# Antibody Fv mutations at the interface with ribosomal protein uL23

The target is large ribosomal subunit protein uL23 from Desulfurococcaceae.

Target sequence: MVLRAHTSEKATKLMDEENTISVIVDRRATKHDIKRFFEETFKVKVVKIRVLITSRGEKKAYIKLAPGYNARELATKLGIV

Starting Fv, numbered sequentially along each chain: VH: EVQLLESGPGLVKPSQTLSLTCTVSGGSILNDDYYWSWIRQHPGKGLEWIGYIYNPGIKNYNPSLKSRVAMSVDTSKNQFSLTLSSVTAADTAVYYCARGDLDTKGFDIWGQGTLVTVSS VL: DIQMTQSPSSLSASVGDRVTIACRASQSISSYLNWYQQKPGKAPKLLIYAASSLQSGVPSRFSGSGSGTDFTLTISSVRPEDFATYFCQQQYMEPSTFGQGTKVDIK

The predicted pose of the binder on its target:
């Protein structure tokens, strides 16, 4: 499901300012698959997922957590920060 | 301009169910940038978060109230509602509905509040 | 649950004074802290979100600082309309919790 962390200045700002974690996922994964995976694996609630395909053909997902859950803390558990 | 207004009975007898409705005007309850909450303020005390609902699929309640609380959305009326069962005098409070911003802006719009008194 | 403790419980200030209000969390909440103003008989009004970000339409004399467990709301020069009770709120984890409030009286 999750192939790797995505780290950048934009990803860090999203995490701190919009409660959003950035990850590279399997290109065949749907928003529903990603939501279910994160909610079940990390015991969080996800309110929004945006996906895009990068110029390198990778699927990047931006995963916004519900109030009461913390993107920076989740990123720490994932070894991103 | 988005406005929220609470409605419901101001007096409820012990052991009954408290029911409140929040009417949203000037904006859509389906706007996925926001979540919709109930907060109460006990007499002379601070604020207590009751729960929220986000775009009919997500509901979260304060664990201290979870067994007695239910929230729902009526999209056709642009309203969200709270029920609290088995009330006691400890549930006497001013009840606010509020809009929360998903980008961590907190509760940026509140209703005027409605006093609910639980008394025999 | 994360307990939010405000100090002082009340204070008095003259117009033009600098006022500071402290909020302490029982564990780290990073910067997930909001500040609200509440006037008698009215609903709370959001002043500050994310510890230090000023809500749109709020005067610049209000500012917030801190991270982790210790946070401060500052009013740089108190005006008569700032007579109110101020609450902090954490949104780091469920349940979201509020401080007990700080009443600011204008002399």
């Amino acid at each position: 499901m999750v192939l790797r962390a995505h780290t950048s200045e934009k990803a860090t700002k999203l995490m701190d300012e919009e409660n959003t974690i950035s990850v590279i996922v399997d290109r065949r994964a749907t928003k529903h698959d990603i939501k279910r995976f994160f909610e079940e694996t990390f015991k969080v609630k996800v309110v929004k997922i945006r996906v895009l395909i990068t110029s390198r053909g990778e699927k990047k997902a931006y995963i916004k957590l519900a109030p009461g859950y913390n993107a920076r803390e989740l990123a720490t558990k994932l070894g991103i920060v | 301009e988005v406005q929220l207004l609470e409605s419901g009975p101001g007096l409820v007898k012990p052991s009954q169910t408290l029911s409140l409705t929040c009417t949203v005007s000037g904006g859509s309850i389906l706007n996925d940038d926001y979540y919709w909450s109930w907060i109460r303020q006990h007499p002379g005390k601070g604020l207590e978060w009751i729960g929220y609902i986000y775009n009919p699929g997500i509901k979260n309640y304060n664990p201290s109230l979870k067994s007695r609380v239910a929230m729902s959305v009526d999209t056709s009326k642009n309203q969200f509602s709270l029920t609290l069962s088995s009330v006691t005098a400890a549930d006497t409070a001013v009840y606010y509905c509020a809009r929360g911003d998903l980008d961590t802006k907190g509760f940026d719009i509140w209703g005027q509040g409605t006093l609910v008194t639980v008394s025999s | 649950d994360i307990q939010m403790t405000q100090s002082p419980s009340s204070l008095s200030a003259s117009v033009g004074d600098r006022v500071t209000i402290a909020c302490r969390a029982s564990q780290s909440i990073s910067s997930y802290l909001n500040w609200y103003q509440q006037k008698p008989g009215k609903a709370p009004k959001l002043l500050i979100y994310a510890a230090s970000s000023l809500q749109s339409g709020v005067p610049s004399r209000f500012s917030g600082s801190g991270s982790g467990t210790d946070f401060t709301l500052t009013i740089s020069s108190v005006r008569p309309e700032d007579f109110a009770t101020y609450f902090c709120q954490q949104q780091y984890m469920e349940p979201s919790t509020f401080g007990q409030g700080t009443k600011v009286d204008i002399k």

All structures and binding effects are computed rather than measured, and may be mistaken.

## Round 1: heavy-chain K105H and light-chain S30T

Neither heavy-chain K105 (CDR-H3) nor light-chain S30 (CDR-L1) touches the target consistently. The double mutant scores above the starting design and becomes the parent. H105 grazes target N19, T30 grazes target R72, and light-chain E94 gains a backbone hydrogen bond with target G68. These small additions may explain the gain, but neither mutation can be credited individually.

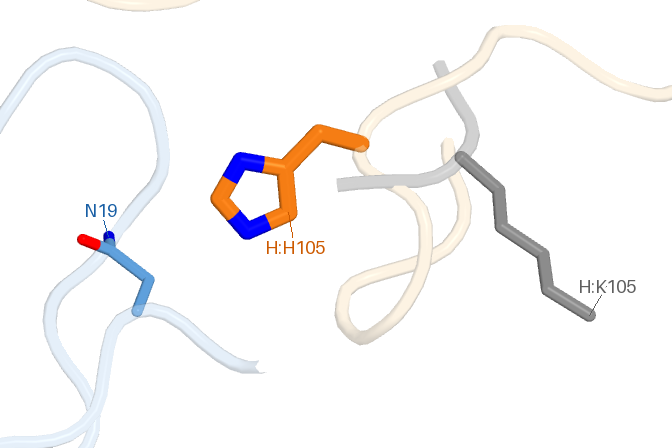
Heavy-chain K105H near target N19, with the old side chain gray, the new one orange and target residues blue. Here and below, any dashes link polar atoms that lie close in one sampled model; the text follows the consensus of the predictions, so the two can differ.

## Round 2: heavy-chain I58V/L102I

I58 (CDR-H2) packs against target K45, and L102 (CDR-H3) against target V47 and P67. Predicted binding is much weaker, and the parent stays. The variant cannot be placed reliably on the target, so contacts offer no explanation, although both mutations conserve hydrophobic character.

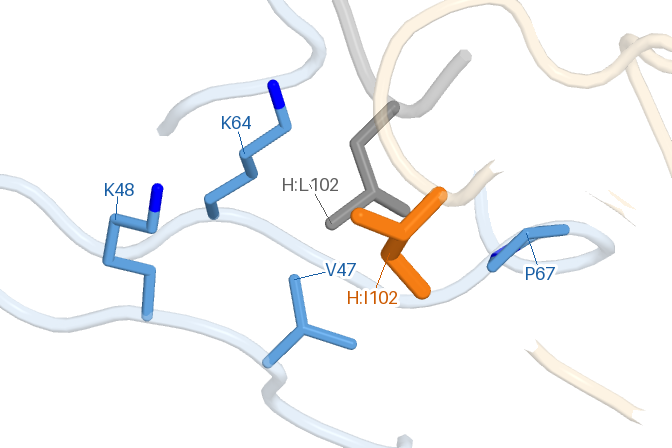
Heavy-chain L102I with target V47, K48, K64 and P67.

## Round 3: light-chain M93V

M93 (CDR-L3) lightly touches target G68 and E73. Valine scores level with the parent and is not kept. It brushes the same residues plus target N70, apparently too lightly to matter.

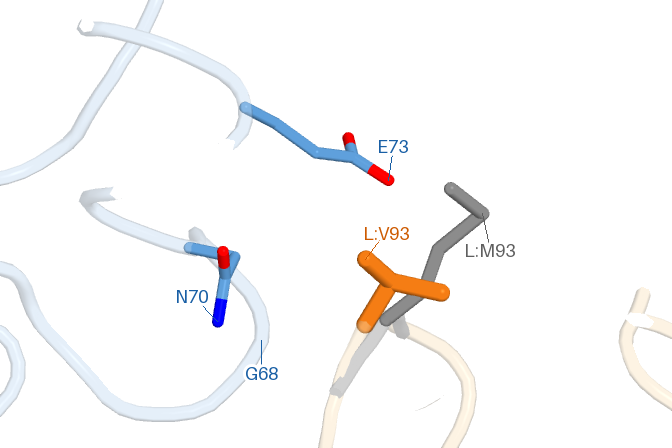
Light-chain M93V with target G68, N70 and E73.

## Round 4: light-chain M93L

Leucine now replaces the same methionine beside target G68 and E73. This variant is predicted to bind more tightly and becomes the parent. Its faint contacts match valine's, so they do not explain the difference. Leucine, longer than valine and less flexible than methionine, may simply fit better.

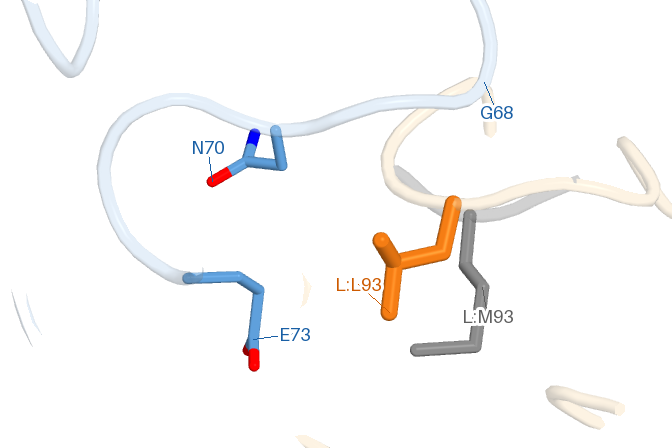
Light-chain M93L with target G68, N70 and E73.

## Round 5: heavy-chain I58L

In this parent, I58 rests against target K45 and V47. The score is essentially unchanged, and isoleucine stays. Leucine keeps K45 and exchanges V47 for target A66, probably an even trade of nonpolar packing.

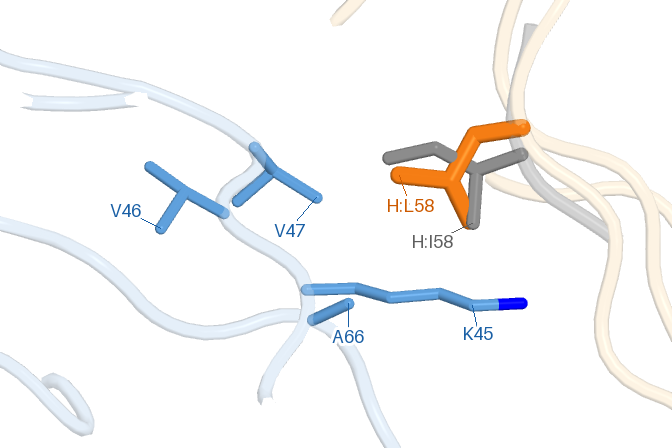
Heavy-chain I58L with target K45, V46, V47 and A66.

## Round 6: heavy-chain I58L and light-chain E94G/S96F

I58L returns with two CDR-L3 mutations. Light-chain E94 packs against target G68 and shares a backbone hydrogen bond with it, while S96 has no stable contact. The combination scores far above the parent, and all three mutations are carried forward.

L58 packs as in round 5, G94 preserves the backbone bond, and F96 covers target P67 and G68. Heavy-chain N60 gains a hydrogen bond to the P67 backbone, while heavy-chain H105 loses contact with target N19. Because I58L alone is neutral, the light-chain pair probably drives the gain. An aromatic ring suits an exposed proline and glycine, and removing the glutamate may make room for it.

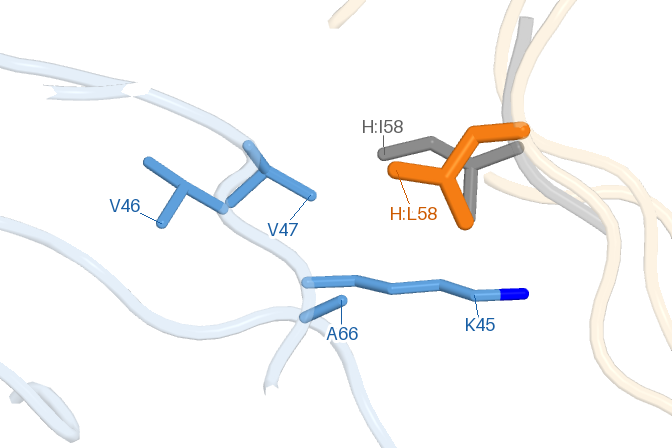
Heavy-chain I58L beside target K45, V46, V47 and A66.

## Round 7: light-chain L93F

L93 now packs against target E73. With phenylalanine, the design is predicted to bind more weakly, so leucine is retained. The ring contacts both E73 and target N70, and added contact does not explain a loss. It may be too bulky or rigid for this position.

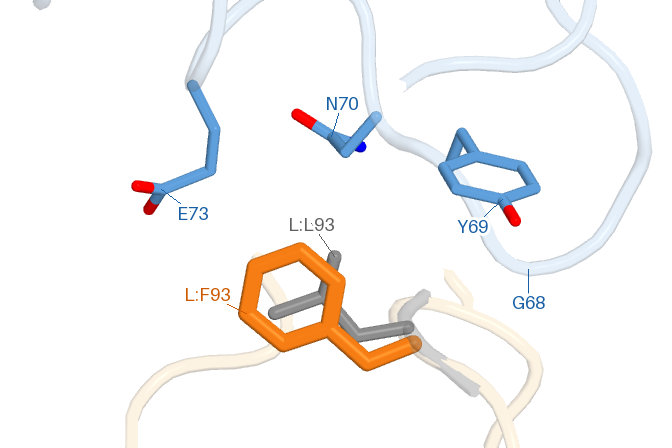
Light-chain L93F with target G68, Y69, N70 and E73.

## Round 8: heavy-chain D33K/Y54A/D103L

D33 (CDR-H1) and D103 (CDR-H3) form salt bridges with target K48 and K64, respectively, and Y54 (CDR-H2) packs against target V47. The triple mutant falls far below the parent and is dropped. The Fv adopts a different pose, with A54 against target K77 and no stable contacts at positions 33 or 103. Losing two charge pairs and an aromatic contact together plausibly destabilizes the original arrangement.

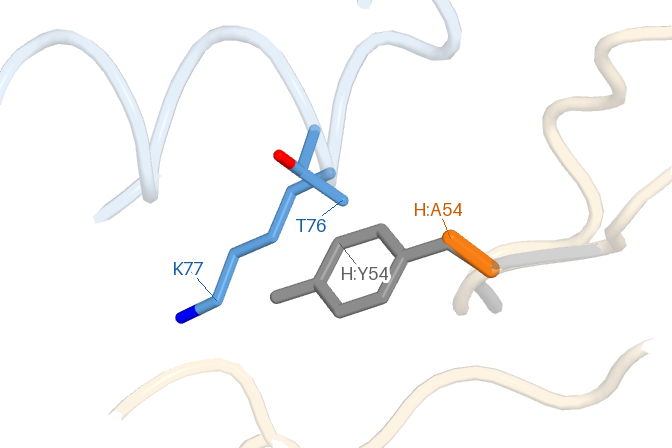
Heavy-chain Y54A with target T76 and K77, the parent superimposed on the new pose.

## Round 9: heavy-chain Y54D

Here Y54, which lies against target V47, changes alone. The variant is predicted to bind far more weakly and is set aside. Aspartate scarcely reaches V47. Heavy-chain L102 also loses V47, though it gains a backbone hydrogen bond to target K64, and the bridge from heavy-chain D33 to target K48 disappears. A short, charged side chain is probably poor cover for the nonpolar valine.

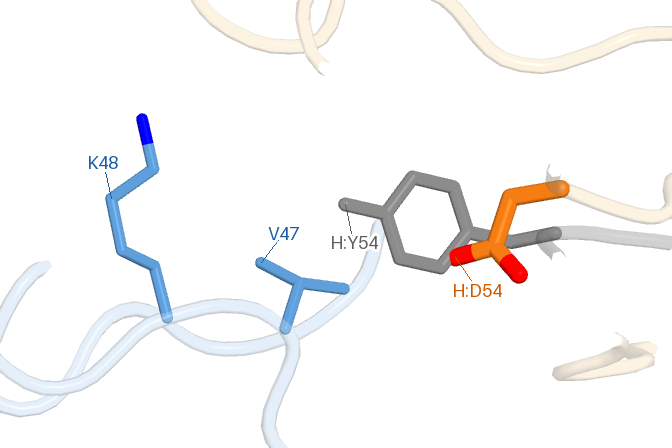
Heavy-chain Y54D with target V47 and K48.

## Round 10: heavy-chain Y54W

Tryptophan replaces the same tyrosine over target V47. The two designs score about equally, and tyrosine remains. W54 maintains the packing, and light-chain Y92 gains a hydrogen bond to target N70. The heavy-chain D33 salt bridge is lost again, this time without a net penalty, suggesting that covering V47 matters more than that bridge.

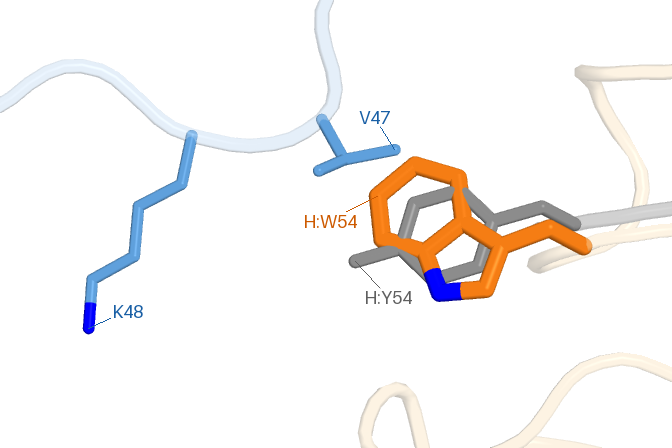
Heavy-chain Y54W with target V47 and K48.

## Round 11: heavy-chain D32Y/L102D

D32 (CDR-H1) packs against target K48, and L102 against target V47 and P67. Together these mutations score far below the parent, and neither is kept. Y32 makes no lasting contact, while D102 forms a salt bridge with target K64. Heavy-chain D33 loses its bridge, and heavy-chain N60 its bond to P67. The new charge pair apparently cannot offset the lost packing and polar contacts.

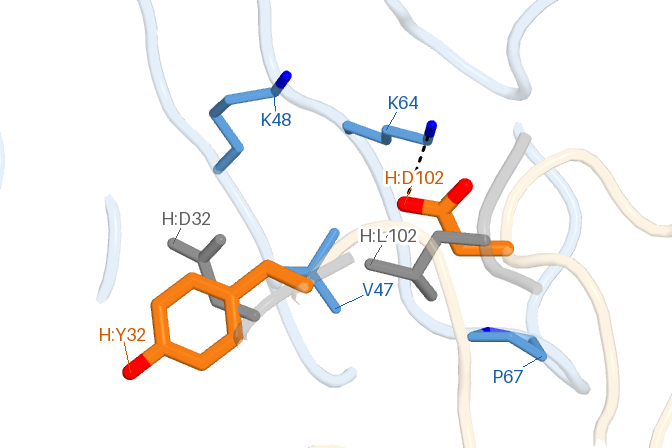
Heavy-chain L102D and D32Y with target V47, K48, K64 and P67.

## Round 12: heavy-chain D32G/D103A

These aspartates meet target lysines: D32 packs against K48, and D103 pairs with K64. Binding is predicted to be much weaker, leaving the parent in place. Neither new residue holds a contact, and heavy-chain D33 and L102 lose target K48 and V47, respectively. The acids may help position both loops, although their contributions are not separated.

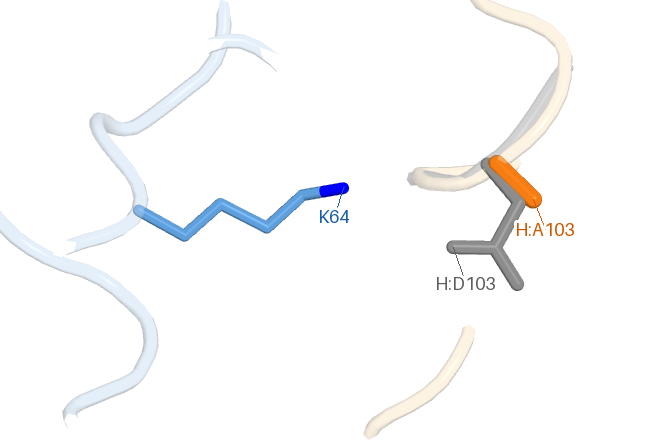
Heavy-chain D103A with target K64.

## Round 13: heavy-chain K59T

K59 (CDR-H2) hydrogen-bonds to target K45 through its own backbone. Threonine leaves the score about where it was and is not adopted. The bond persists, as expected for one that needs no particular side chain.

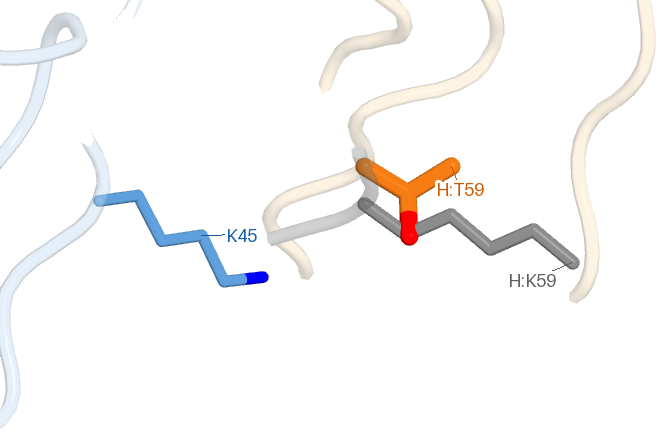
Heavy-chain K59T with target K45.

## Round 14: heavy-chain D33E/L58D and light-chain F96T

Heavy-chain D33 pairs with target K48, heavy-chain L58 packs against target K45 and A66, and light-chain F96 covers target P67 and G68. The variant scores below the parent and is discarded. E33 and T96 lack stable contacts. D58 bridges to target K35 but also sits near the like charge of target E39. Heavy-chain Y54 gains a hydrogen bond to the target V47 backbone, yet the lost nonpolar packing likely outweighs these polar additions.

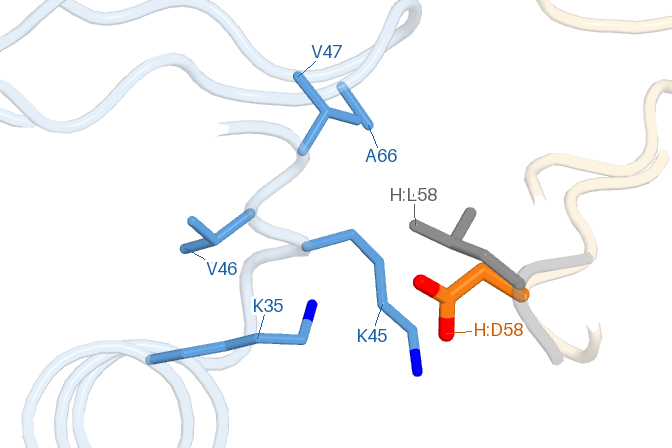
Heavy-chain L58D with target K35, K45, V46, V47 and A66.

## Round 15: heavy-chain Y35R/Y52L and light-chain Y92R

Heavy-chain Y35 (CDR-H1) and Y52 (CDR-H2) pack against target P67, and Y52 also hydrogen-bonds to its backbone. Light-chain Y92 (CDR-L3) lies against target N70 and E73 and hydrogen-bonds to E73. Replacing all three gives far weaker predicted binding, and the parent stands. No reliable pose emerges. Losing the rings around P67 is a plausible cause, but no single tyrosine can be blamed.

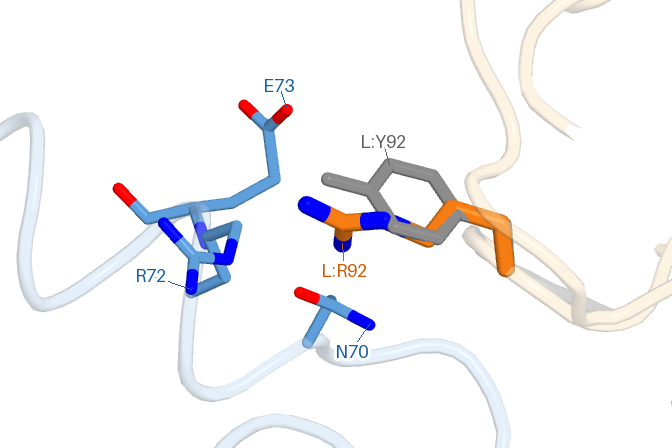
Light-chain Y92R with target N70, R72 and E73, the variant superimposed on the parent's pose.

## Round 16: heavy-chain N60L/G106A

N60 (CDR-H2) hydrogen-bonds to the backbone of target P67, while G106 (CDR-H3) has no consistent contact. The pair scores above the parent and is kept. L60 only skims target P67, G68 and Y69, A106 remains out of contact, and heavy-chain K59 loses its bond to target K45.

The gains lie elsewhere. Heavy-chain L102 makes a backbone hydrogen bond to target K64, heavy-chain H105 packs against target E18, and light-chain Y32 against target D16. Alanine may stiffen CDR-H3, or leucine may shift how the Fv sits; the round does not distinguish these.

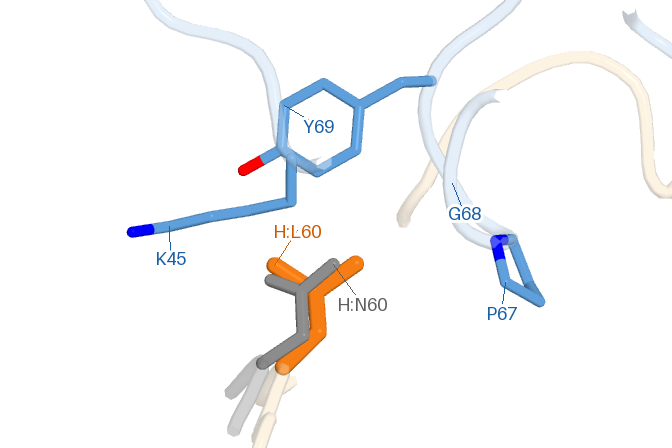
Heavy-chain N60L with target K45, P67, G68 and Y69.

## Final design and target preferences

The round 16 design is the best overall, carrying heavy-chain I58L/N60L/K105H/G106A and light-chain S30T/M93L/E94G/S96F. Its interface is modelled with confidence, and it is predicted to bind far more tightly than the starting Fv.

Final sequence: VH: EVQLLESGPGLVKPSQTLSLTCTVSGGSILNDDYYWSWIRQHPGKGLEWIGYIYNPGLKLYNPSLKSRVAMSVDTSKNQFSLTLSSVTAADTAVYYCARGDLDTHAFDIWGQGTLVTVSS VL: DIQMTQSPSSLSASVGDRVTIACRASQSITSYLNWYQQKPGKAPKLLIYAASSLQSGVPSRFSGSGSGTDFTLTISSVRPEDFATYFCQQQYLGPFTFGQGTKVDIK

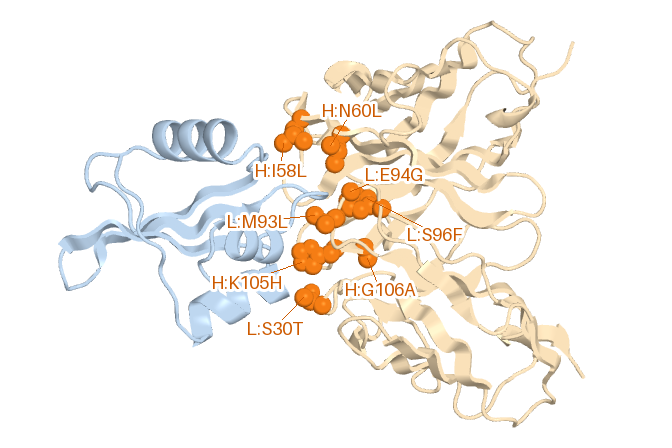
The final complex, with the target pale blue, the Fv pale orange and side chains that differ from the start as orange spheres.

The predictions favor aromatic and aliphatic cover for target V47, P67 and G68. Heavy-chain Y35, Y52 and L102 and light-chain F96 surround P67, while light-chain G94 bonds to the G68 backbone. Heavy-chain position 54 suits a large aromatic against V47, and position 58 accepts isoleucine or leucine beside target K45.

Around this core, the favored designs retain heavy-chain D32, D33 and D103, which face target K48 and K64, although these acids are never tested singly. Light-chain Y92 and a leucine at 93 meet target E73. Heavy-chain H105 and light-chain Y32 extend the interface with hydrogen bonds to the backbone of target D16, E17 and N19.

The predictions disfavor aspartate at heavy-chain 54 and phenylalanine at light-chain 93. Combinations that strip the tyrosines or acids, replace heavy-chain L102, or trade nonpolar packing for a new salt bridge also score poorly.